# Fitting a nanobody to the loops of a HIT protein

How does a binder grip a surface made mostly of loops, where nonpolar side chains lie among charged and polar ones? Covering the nonpolar groups is favorable, but each polar group that loses its water needs a new partner. This is the problem posed by our site on a histidine triad (HIT) protein, and the binder is a nanobody of 120 residues. All structures and outcomes here are model-based predictions, and none has been tested by experiment.

Target sequence: MLDCIFCQIIQGQLPCARIYEDDRVLSFLDINPVARGHALVVPKRHYSTLFHIPPEDLEACIVAAKRVGAAVFKGVGASGLNVLQNNYRAAGQLIDHFHLHLIPRHAHDGFFTAWPGKPYPTGELDRILRKILPEV

Starting nanobody: QVQLVESGGGLVQAGGSLRLSCAASGFTLDNYFMNWFRRAPGKEREFVAAIYVASDSLFYTDSVQGRFTISRDHAKNTVSLQMNSLRPEDTAVYYCAADDVSTEKAKRYWGQGTRVTVSA

In silico complex, binder last:
């Protein structure tokens, strides 16, 4: 995509604070971080979501995220790390180019960590499973 | 209308200095990069330096690191490029560019350029 922000960074048309680069992947610091050291890992080819990226590029991204994530974790002295990937605007995807967030965490840093889970009503677990299985 | 007007180009001897300015009008600055690019004779336009307006984060190409300084004047809505220790290879037309990165698709605006000639 010629006008995609991440594509323009990859092509050298927009600047970035580069962390890591190989034939398939570019990683750089988020310019508007939620935490110090918040990094991004993107495929060099433009794919919109998890459902669009082919396996080989997806594998390259997660392997790079392991490498960059370790460097970020150590470099900022983090106590934890979120690896986050959003698909579509309903899940918070704002840039239509697949990207992994690497977000360093510290105890009581105010970033959302609570998962407000609750059990299914009777029969609902099985009903949902039966809807999903044919789509696998 | 977004308009970018460069000034400050000229002829200078190697080792000298020049200060380029880019006056910007016609947009509200939030998620913008203000950039300098240059095009040497017979070459493609290349990135030189940028400032991210929201945080004043600075970016430089390797060949100018430590010699060039990009800065912004909020009161005058201008971006400047201080070029020190100039070399003949810095000879180029220098262009100011603004990149609106407020949305998923960048939108770029160009100035008309200002010529810098560095003599041996």
């Amino acid at each position: 995509m010629l006008d995609c922000i991440f594509c323009q960074i990859i092509q050298g048309q927009l600047p970035c604070a580069r962390i890591y680069e190989d034939d398939r992947v570019l990683s750089f610091l988020d310019i508007n971080p939620v935490a110090r050291g918040h990094a991004l890992v993107v495929p060099k080819r433009h794919y919109s979501t998890l459902f669009h990226i082919p396996p080989e590029d997806l594998e390259a991204c997660i392997v790079a995220a392991k490498r960059v994530g370790a460097a970020v974790f150590k470099g900022v002295g983090a106590s934890g790390l979120n690896v986050l990937q959003n698909n579509y605007r309903a899940a918070g995807q704002l840039i239509d180019h697949f990207h992994l967030h690497l977000i360093p965490r510290h105890a009581h840093d105010g970033f959302f960590t609570a998962w407000p889970g609750k059990p299914y009503p009777t029969g609902e677990l099985d009903r949902i499973l039966r809807k999903i299985l044919p789509e696998v | 209308q977004v308009q970018l007007v460069e000034s400050g180009g000229g002829l200078v001897q190697a080792g000298g200095s020049l200060r380029l300015s880019c006056a910007a009008s016609g947009f509200t600055l939030d998620n913008y990069f203000m950039n300098w690019f240059r095009r040497a004779p017979g070459k493609e336009r290349e990135f030189v330096a940028a400032i991210y307006v929201a945080s004043d984060s600075l970016f430089y190409t390797d060949s100018v690191q430590g010699r060039f300084t990009i800065s912004r004047d909020h009161a005058k809505n201008t971006v400047s490029l201080q070029m020190n220790s100039l070399r003949p290879e810095d000879t180029a037309v220098y262009y100011c560019a603004a990149d609106d990165v407020s949305t998923e698709k960048a939108k770029r605006y160009w100035g008309q350029g200002t010529r810098v000639t560095v003599s041996a």

Numbering is sequential along each chain and follows no antibody scheme. The nanobody's three variable loops are CDR1, CDR2 and CDR3.

In the starting model, binder residues Phe33, Phe47, Ala50 and Phe59 gather around target Pro15, while binder Tyr52 meets target Ile31 and Asn32. CDR3 covers the target's nonpolar Ile5 and Leu14 and makes polar contacts that include Asp3, Gln13 and Arg89. Each variant is built on the running best, initially this design, and is compared with it.

## 1. N31H and Y52P

N31H and Y52P in the binder, when compared with the running best, produce looser predicted binding.

Binder Asn31 in CDR1 only grazes target Asn32, whereas Tyr52 in CDR2 rests against target Ile31 and Asn32 and hydrogen-bonds to the latter. Proline has neither the aromatic ring nor the hydroxyl, and it restricts the backbone. That makes Y52P the likelier cause, although the variant has no reliable pose and the substitutions are not separated. Neither is kept.

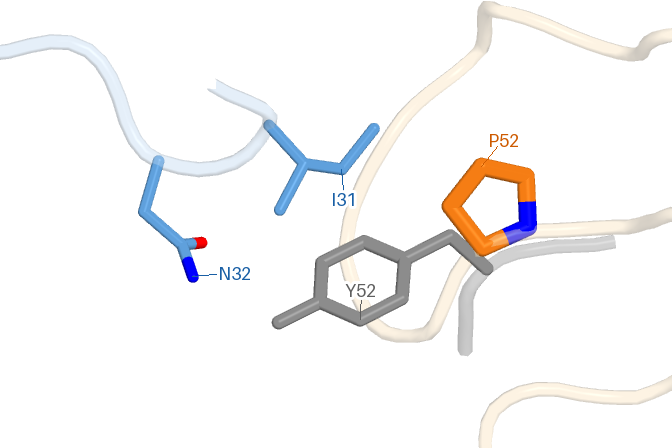
Y52P near target Ile31 and Asn32, with the variant laid onto the earlier design's pose, the old side chain in gray, the new one in orange and target residues in blue. These views use one predicted model apiece and draw its polar contacts as dashes; some don't hold up in repeat predictions, and the text doesn't count them.

## 2. S57A and T103G

S57A with T103G probably makes a better binder, according to the model.

Both positions are peripheral. Before and after substitution, binder residue 57 in CDR2 brushes target Ile31, and residue 103 in CDR3 brushes target Ile5, so the contacts do not explain the gain. Alanine may suit a nonpolar neighbor, or glycine may let the loop relax. Both substitutions are carried forward.

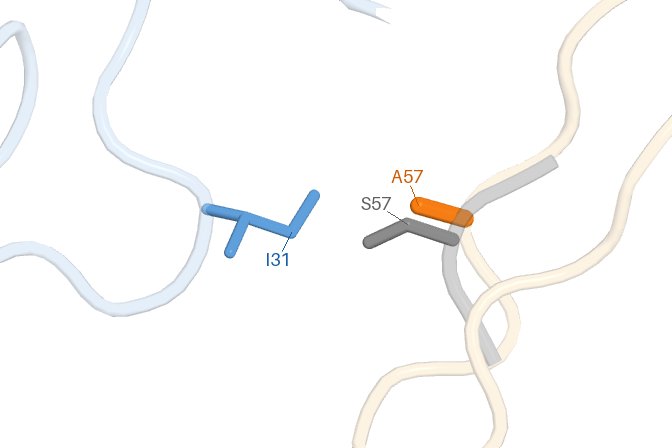
S57A beside target Ile31.

## 3. F33I and A106F

The thing to know about F33I with A106F is that the pair greatly weakens the predicted interaction with the target.

Binder Phe33 in CDR1 lies against target Pro15. Ala106 in CDR3 has only glancing contact with target Asp3, Ile5, Gln8 and Leu14 in the running best. The variant cannot be placed with confidence, so its new contacts are unknown. An aromatic face pairs well with a proline ring, and branched isoleucine may be a poor replacement, but either substitution could be responsible. The pair is set aside.

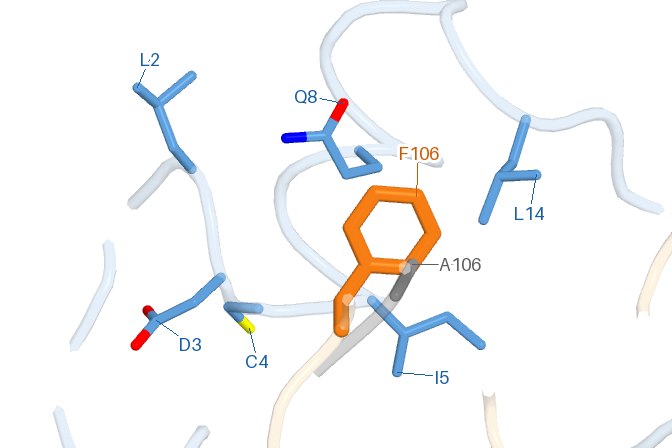
A106F among target Asp3, Ile5, Gln8 and Leu14.

## 4. D99V and A106F

The binder bearing D99V and A106F is predicted to stick to the target better than the running best.

Binder residue 99 in CDR3 contacts target Leu14 in both designs, but valine offers the leucine a hydrocarbon surface in place of a charge. Phe106 now fits against target Asp3, Cys4, Ile5, Gln8 and Leu14, with a main-chain hydrogen bond to Asp3. Elsewhere, binder Phe37 reaches target Gln13, Val101 leaves target Leu14, and Arg108 trades a hydrogen bond with target Gln13 for one with Gln8.

Better nonpolar burial plausibly explains the gain, though we cannot divide the credit. Since Phe106 is acceptable here, suspicion for variant 3 shifts toward F33I. D99V and A106F both join the running best.

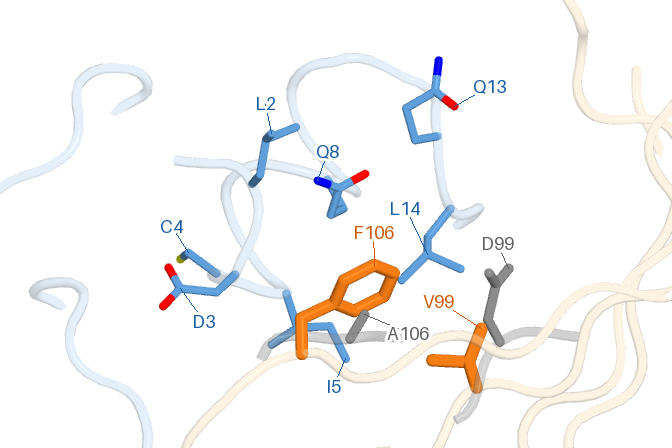
A106F and D99V with target Asp3, Cys4, Ile5, Gln8, Gln13 and Leu14.

## 5. R108N

The R108N variant looks, in the model, like a worse binder than the running best.

Binder Arg108 in CDR3 hydrogen-bonds to target Gln8 and to the backbone of Gln13. Asparagine makes no consistent target contact, and binder Val101 also loses its hold on target Ile5. An amide can donate hydrogen bonds too, so the difficulty is probably its shorter reach. Arg108 stays.

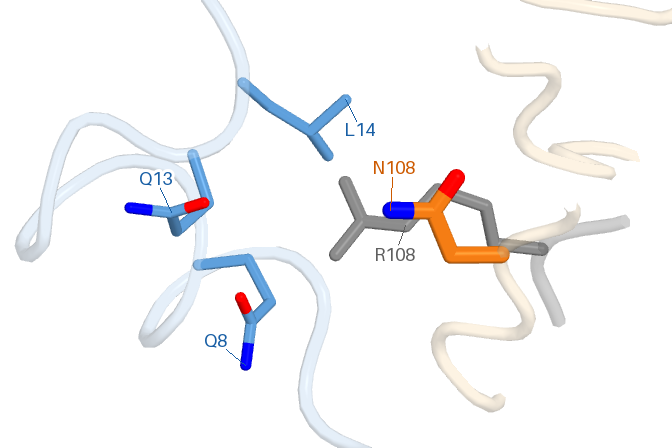
R108N near target Gln8, Gln13 and Leu14.

## 6. F33I and K105R

F33I and K105R together produce far looser predicted binding than the running best.

These substitutions alter the binder ring that meets target Pro15 and the CDR3 lysine that forms a salt bridge with target Asp3. Arginine retains the positive charge but presents it with a different geometry. No dependable pose emerges. A second large loss involving F33I adds to the case against it without isolating it, and the running best is unchanged.

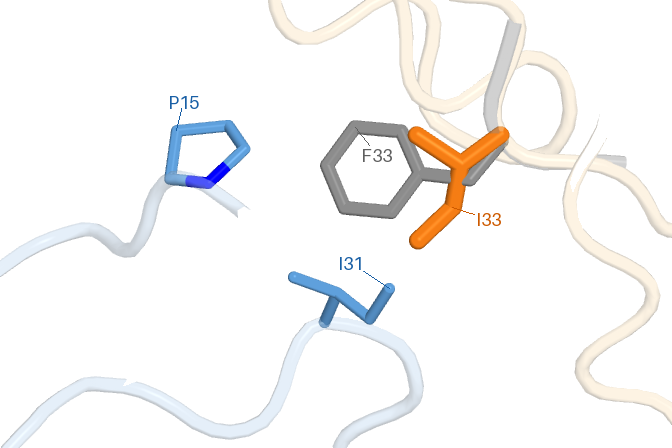
F33I near target Pro15 and Ile31, with the variant laid onto the earlier design's pose.

## 7. Y52T

Y52T is expected to make a much worse binder.

This time position 52 changes alone. Threonine keeps a hydroxyl, but it is probably too short to cover target Ile31 and hydrogen-bond to Asn32 as tyrosine does, and the model finds no convincing placement. Both threonine and proline lack the long aromatic side chain, which suggests that this is what the position needs. Tyr52 is retained.

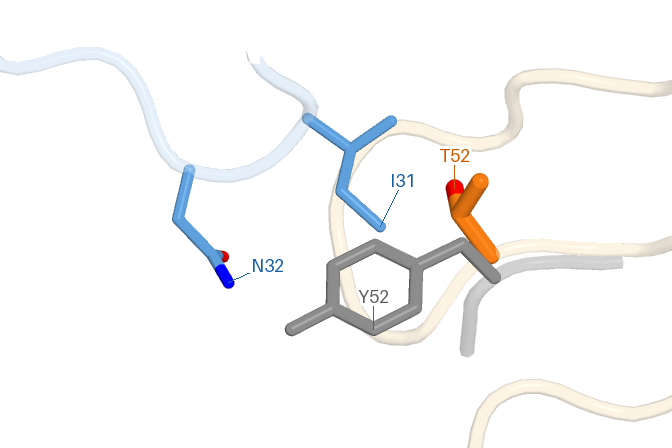
Y52T near target Ile31 and Asn32, with the variant superimposed on the earlier design's pose.

## 8. N35W

The point about N35W is that it sharply weakens the computed interaction with the target.

Binder Asn35 in CDR1 makes only faint contact with target Leu14 and Pro15. Faint contact need not mean that there is room to spare. The bulky indole of tryptophan may crowd these residues or its own binder neighbors, though the pose is too uncertain to show this. Asn35 remains.

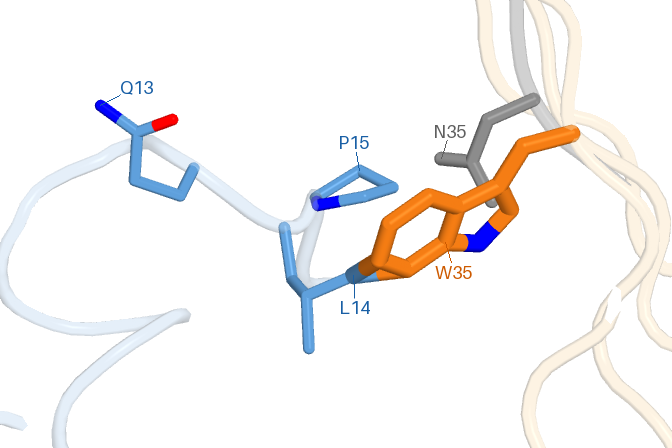
N35W beside target Gln13, Leu14 and Pro15.

## 9. F59D and E104H

The binder bearing F59D and E104H is predicted to stick to the target far worse than the running best.

Binder Phe59 in CDR2 covers target Pro15, Cys16 and Ala17. Glu104 in CDR3 lies against target Arg89 and Leu94 and forms a salt bridge with the arginine. Aspartate would bring charge to a nonpolar patch, while histidine would remove a complementary charge. Either could account for the loss, and there is no trustworthy pose to inspect. Both are dropped.

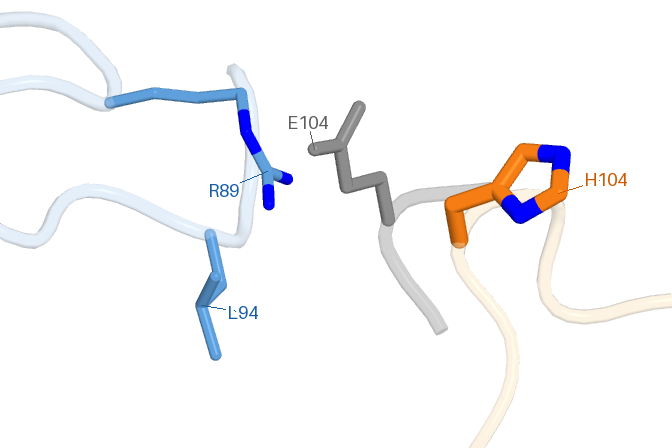
E104H near target Arg89 and Leu94, with the variant laid onto the earlier design's pose.

## 10. F59V

In the prediction, the binder bearing F59V engages the target much less tightly than the running best does.

Valine is nonpolar, yet this single substitution leaves the model without a settled pose. Hydrophobicity alone therefore seems insufficient. Spanning target Pro15 to Ala17 probably takes the breadth of a ring, which both valine and aspartate lack. Phe59 stays.

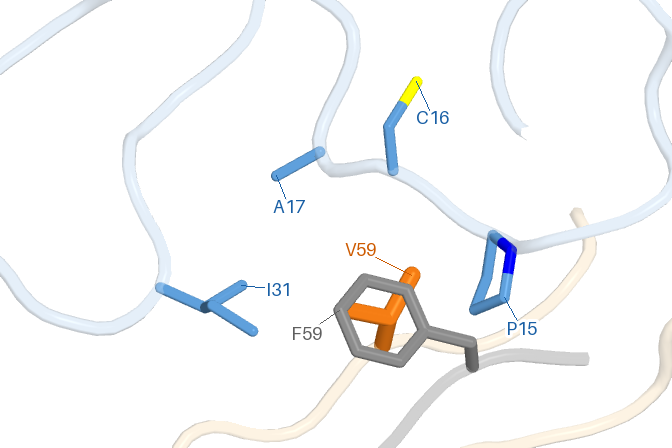
F59V with target Pro15, Cys16, Ala17 and Ile31.

## 11. V101L and K105N

The variant with V101L and K105N looks like a worse binder than the running best when modelled.

At binder position 101 in CDR3, leucine contacts target Ile5 just as valine does. Neutral Asn105, however, only skims target Asp3, where lysine forms a salt bridge. Binder Ala50 also loses contact with target Pro15. The missing charge pair is the most evident explanation, although the larger leucine may contribute. Neither substitution is kept.

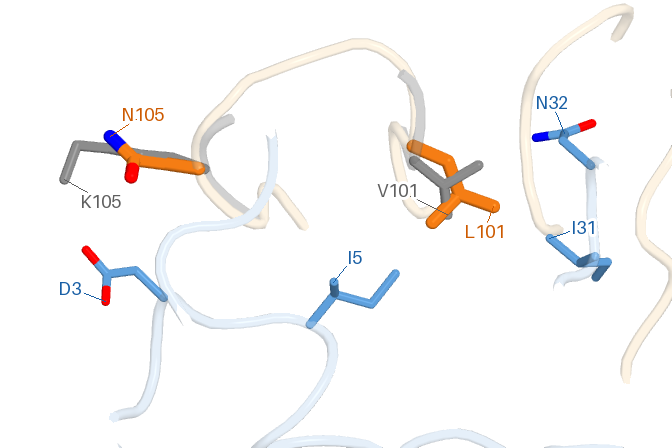
V101L and K105N with target Asp3, Ile5, Ile31 and Asn32.

## 12. K105R and F106N

K105R and F106N in the binder, set against the running best, produce looser predicted binding.

Arg105 makes no lasting target contact, so conserving the charge does not preserve the salt bridge to target Asp3 here. Asn106 retains only target Ile5 from the broad patch that phenylalanine covers, and the main-chain hydrogen bond disappears. Binder Phe33 gains contact with target Leu14, apparently too little to compensate. Because the substituted residues are adjacent, each may disturb the other. The running best stands.

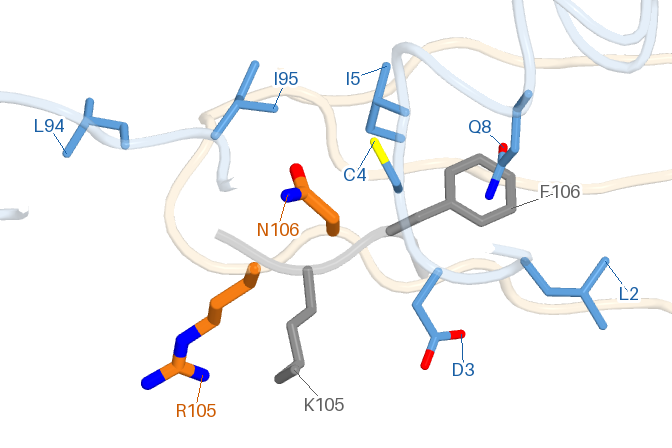
F106N and K105R with target Asp3, Cys4, Ile5, Gln8, Leu94 and Ile95.

## 13. V99Y and V101F

V99Y with V101F is predicted to make a far worse binder.

Binder Val99 and Val101 already touch target Leu14 and Ile5, respectively. Two aromatic rings may overfill that space or reshape CDR3. The variant has no reliable pose, so crowding remains an inference and cannot be assigned to either ring. Both valines remain.

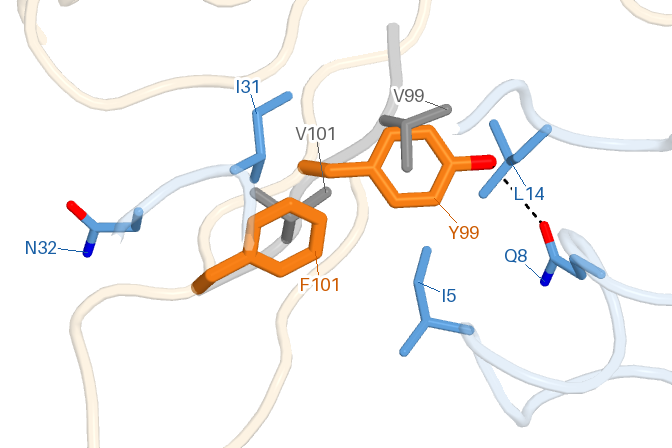
V99Y and V101F with target Ile5, Gln8, Leu14, Ile31 and Asn32.

## 14. F106M

The thing to know about F106M is that it strengthens the predicted interaction with the target.

Binder Met106 keeps the main-chain hydrogen bond to target Asp3 and still nestles against Asp3, Ile5, Gln8 and Leu14. Contact with target Cys4 is lost, as is the hydrogen bond from binder Arg108 to target Gln8, so the contacts alone do not explain the gain. Perhaps a flexible nonpolar chain follows this uneven surface with less strain than a rigid ring, while covering more than alanine or asparagine can. Met106 is carried forward.

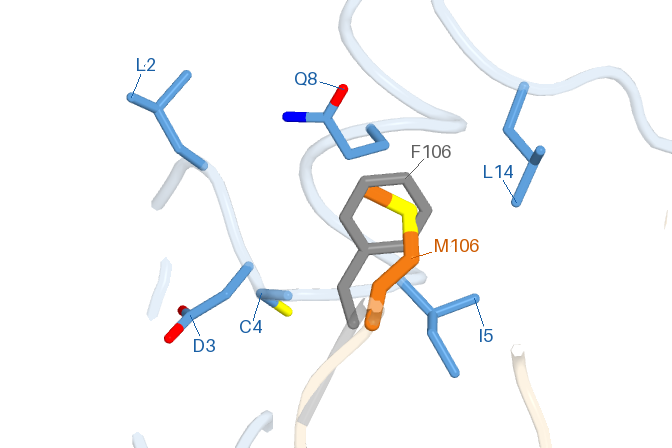
F106M among target Asp3, Cys4, Ile5, Gln8 and Leu14.

## 15. F33I and E104G

The binder bearing F33I and E104G is expected to stick to the target far worse than the running best.

Binder Ile33 contacts target Leu14 instead of Pro15. Gly104 merely grazes target Leu94: it escapes the glutamate's unfavorable closeness to target Asp96 but forfeits the salt bridge with Arg89. Binder Tyr52 leaves target Asn32 and hydrogen-bonds to the Pro15 backbone, while binder Ala57 and Met106 gain contact with target Ile31 and Cys4, respectively.

These changes suggest a shifted interface whose new contacts do not repay the lost ones. Either substitution may contribute, and neither is kept.

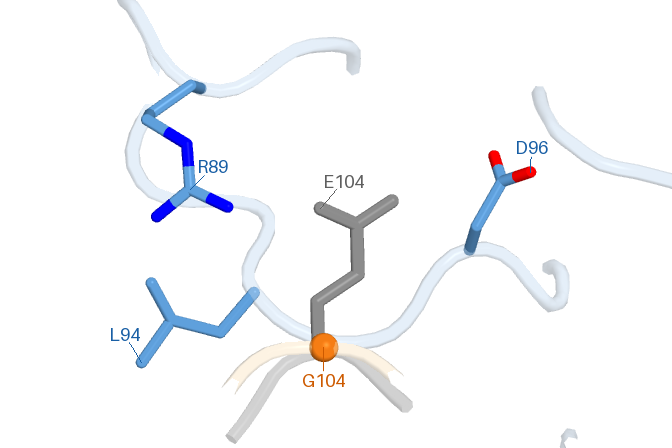
E104G near target Arg89, Leu94 and Asp96.

## The resulting design

The overall best is variant 14, which differs from the start by S57A, D99V, T103G and A106M. It is predicted to be a far better binder than the starting design, and its interface is modelled with moderate confidence.

Final sequence: QVQLVESGGGLVQAGGSLRLSCAASGFTLDNYFMNWFRRAPGKEREFVAAIYVASDALFYTDSVQGRFTISRDHAKNTVSLQMNSLRPEDTAVYYCAAVDVSGEKMKRYWGQGTRVTVSA

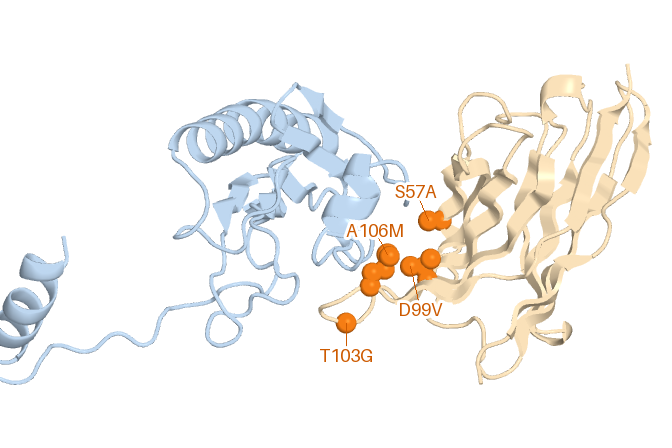
The whole final complex, with the target in pale blue, the binder in pale orange and the side chains that differ from the start as orange spheres.

## What this target wants from a binder

Around target Pro15, Ile31 and Asn32, the predictions favor aromatic side chains. Single substitutions support binder Tyr52 and Phe59. The case for Phe33 is indirect: every variant carrying F33I fares far worse, but each has a second substitution. Binder Phe47 and Ala50 complete the surround of Pro15, and Phe37 meets target Gln13, though none of these is varied.

Over target Ile5 and Leu14, the predictions favor nonpolar side chains of suitable size: compact valines at binder positions 99 and 101, and methionine ahead of phenylalanine at 106, whose backbone pairs with target Asp3. Small residues at 57 and 103 are favored as a pair.

The target's polar groups are best served in these models by binder Glu104 facing Arg89, Lys105 facing Asp3, and Arg108 reaching the Gln13 backbone, although only Arg108 is varied alone. The predictions argue against shortening or neutralizing these partners, replacing the aromatic rings with smaller groups, and adding large rings at binder position 35 or at 99 and 101 together.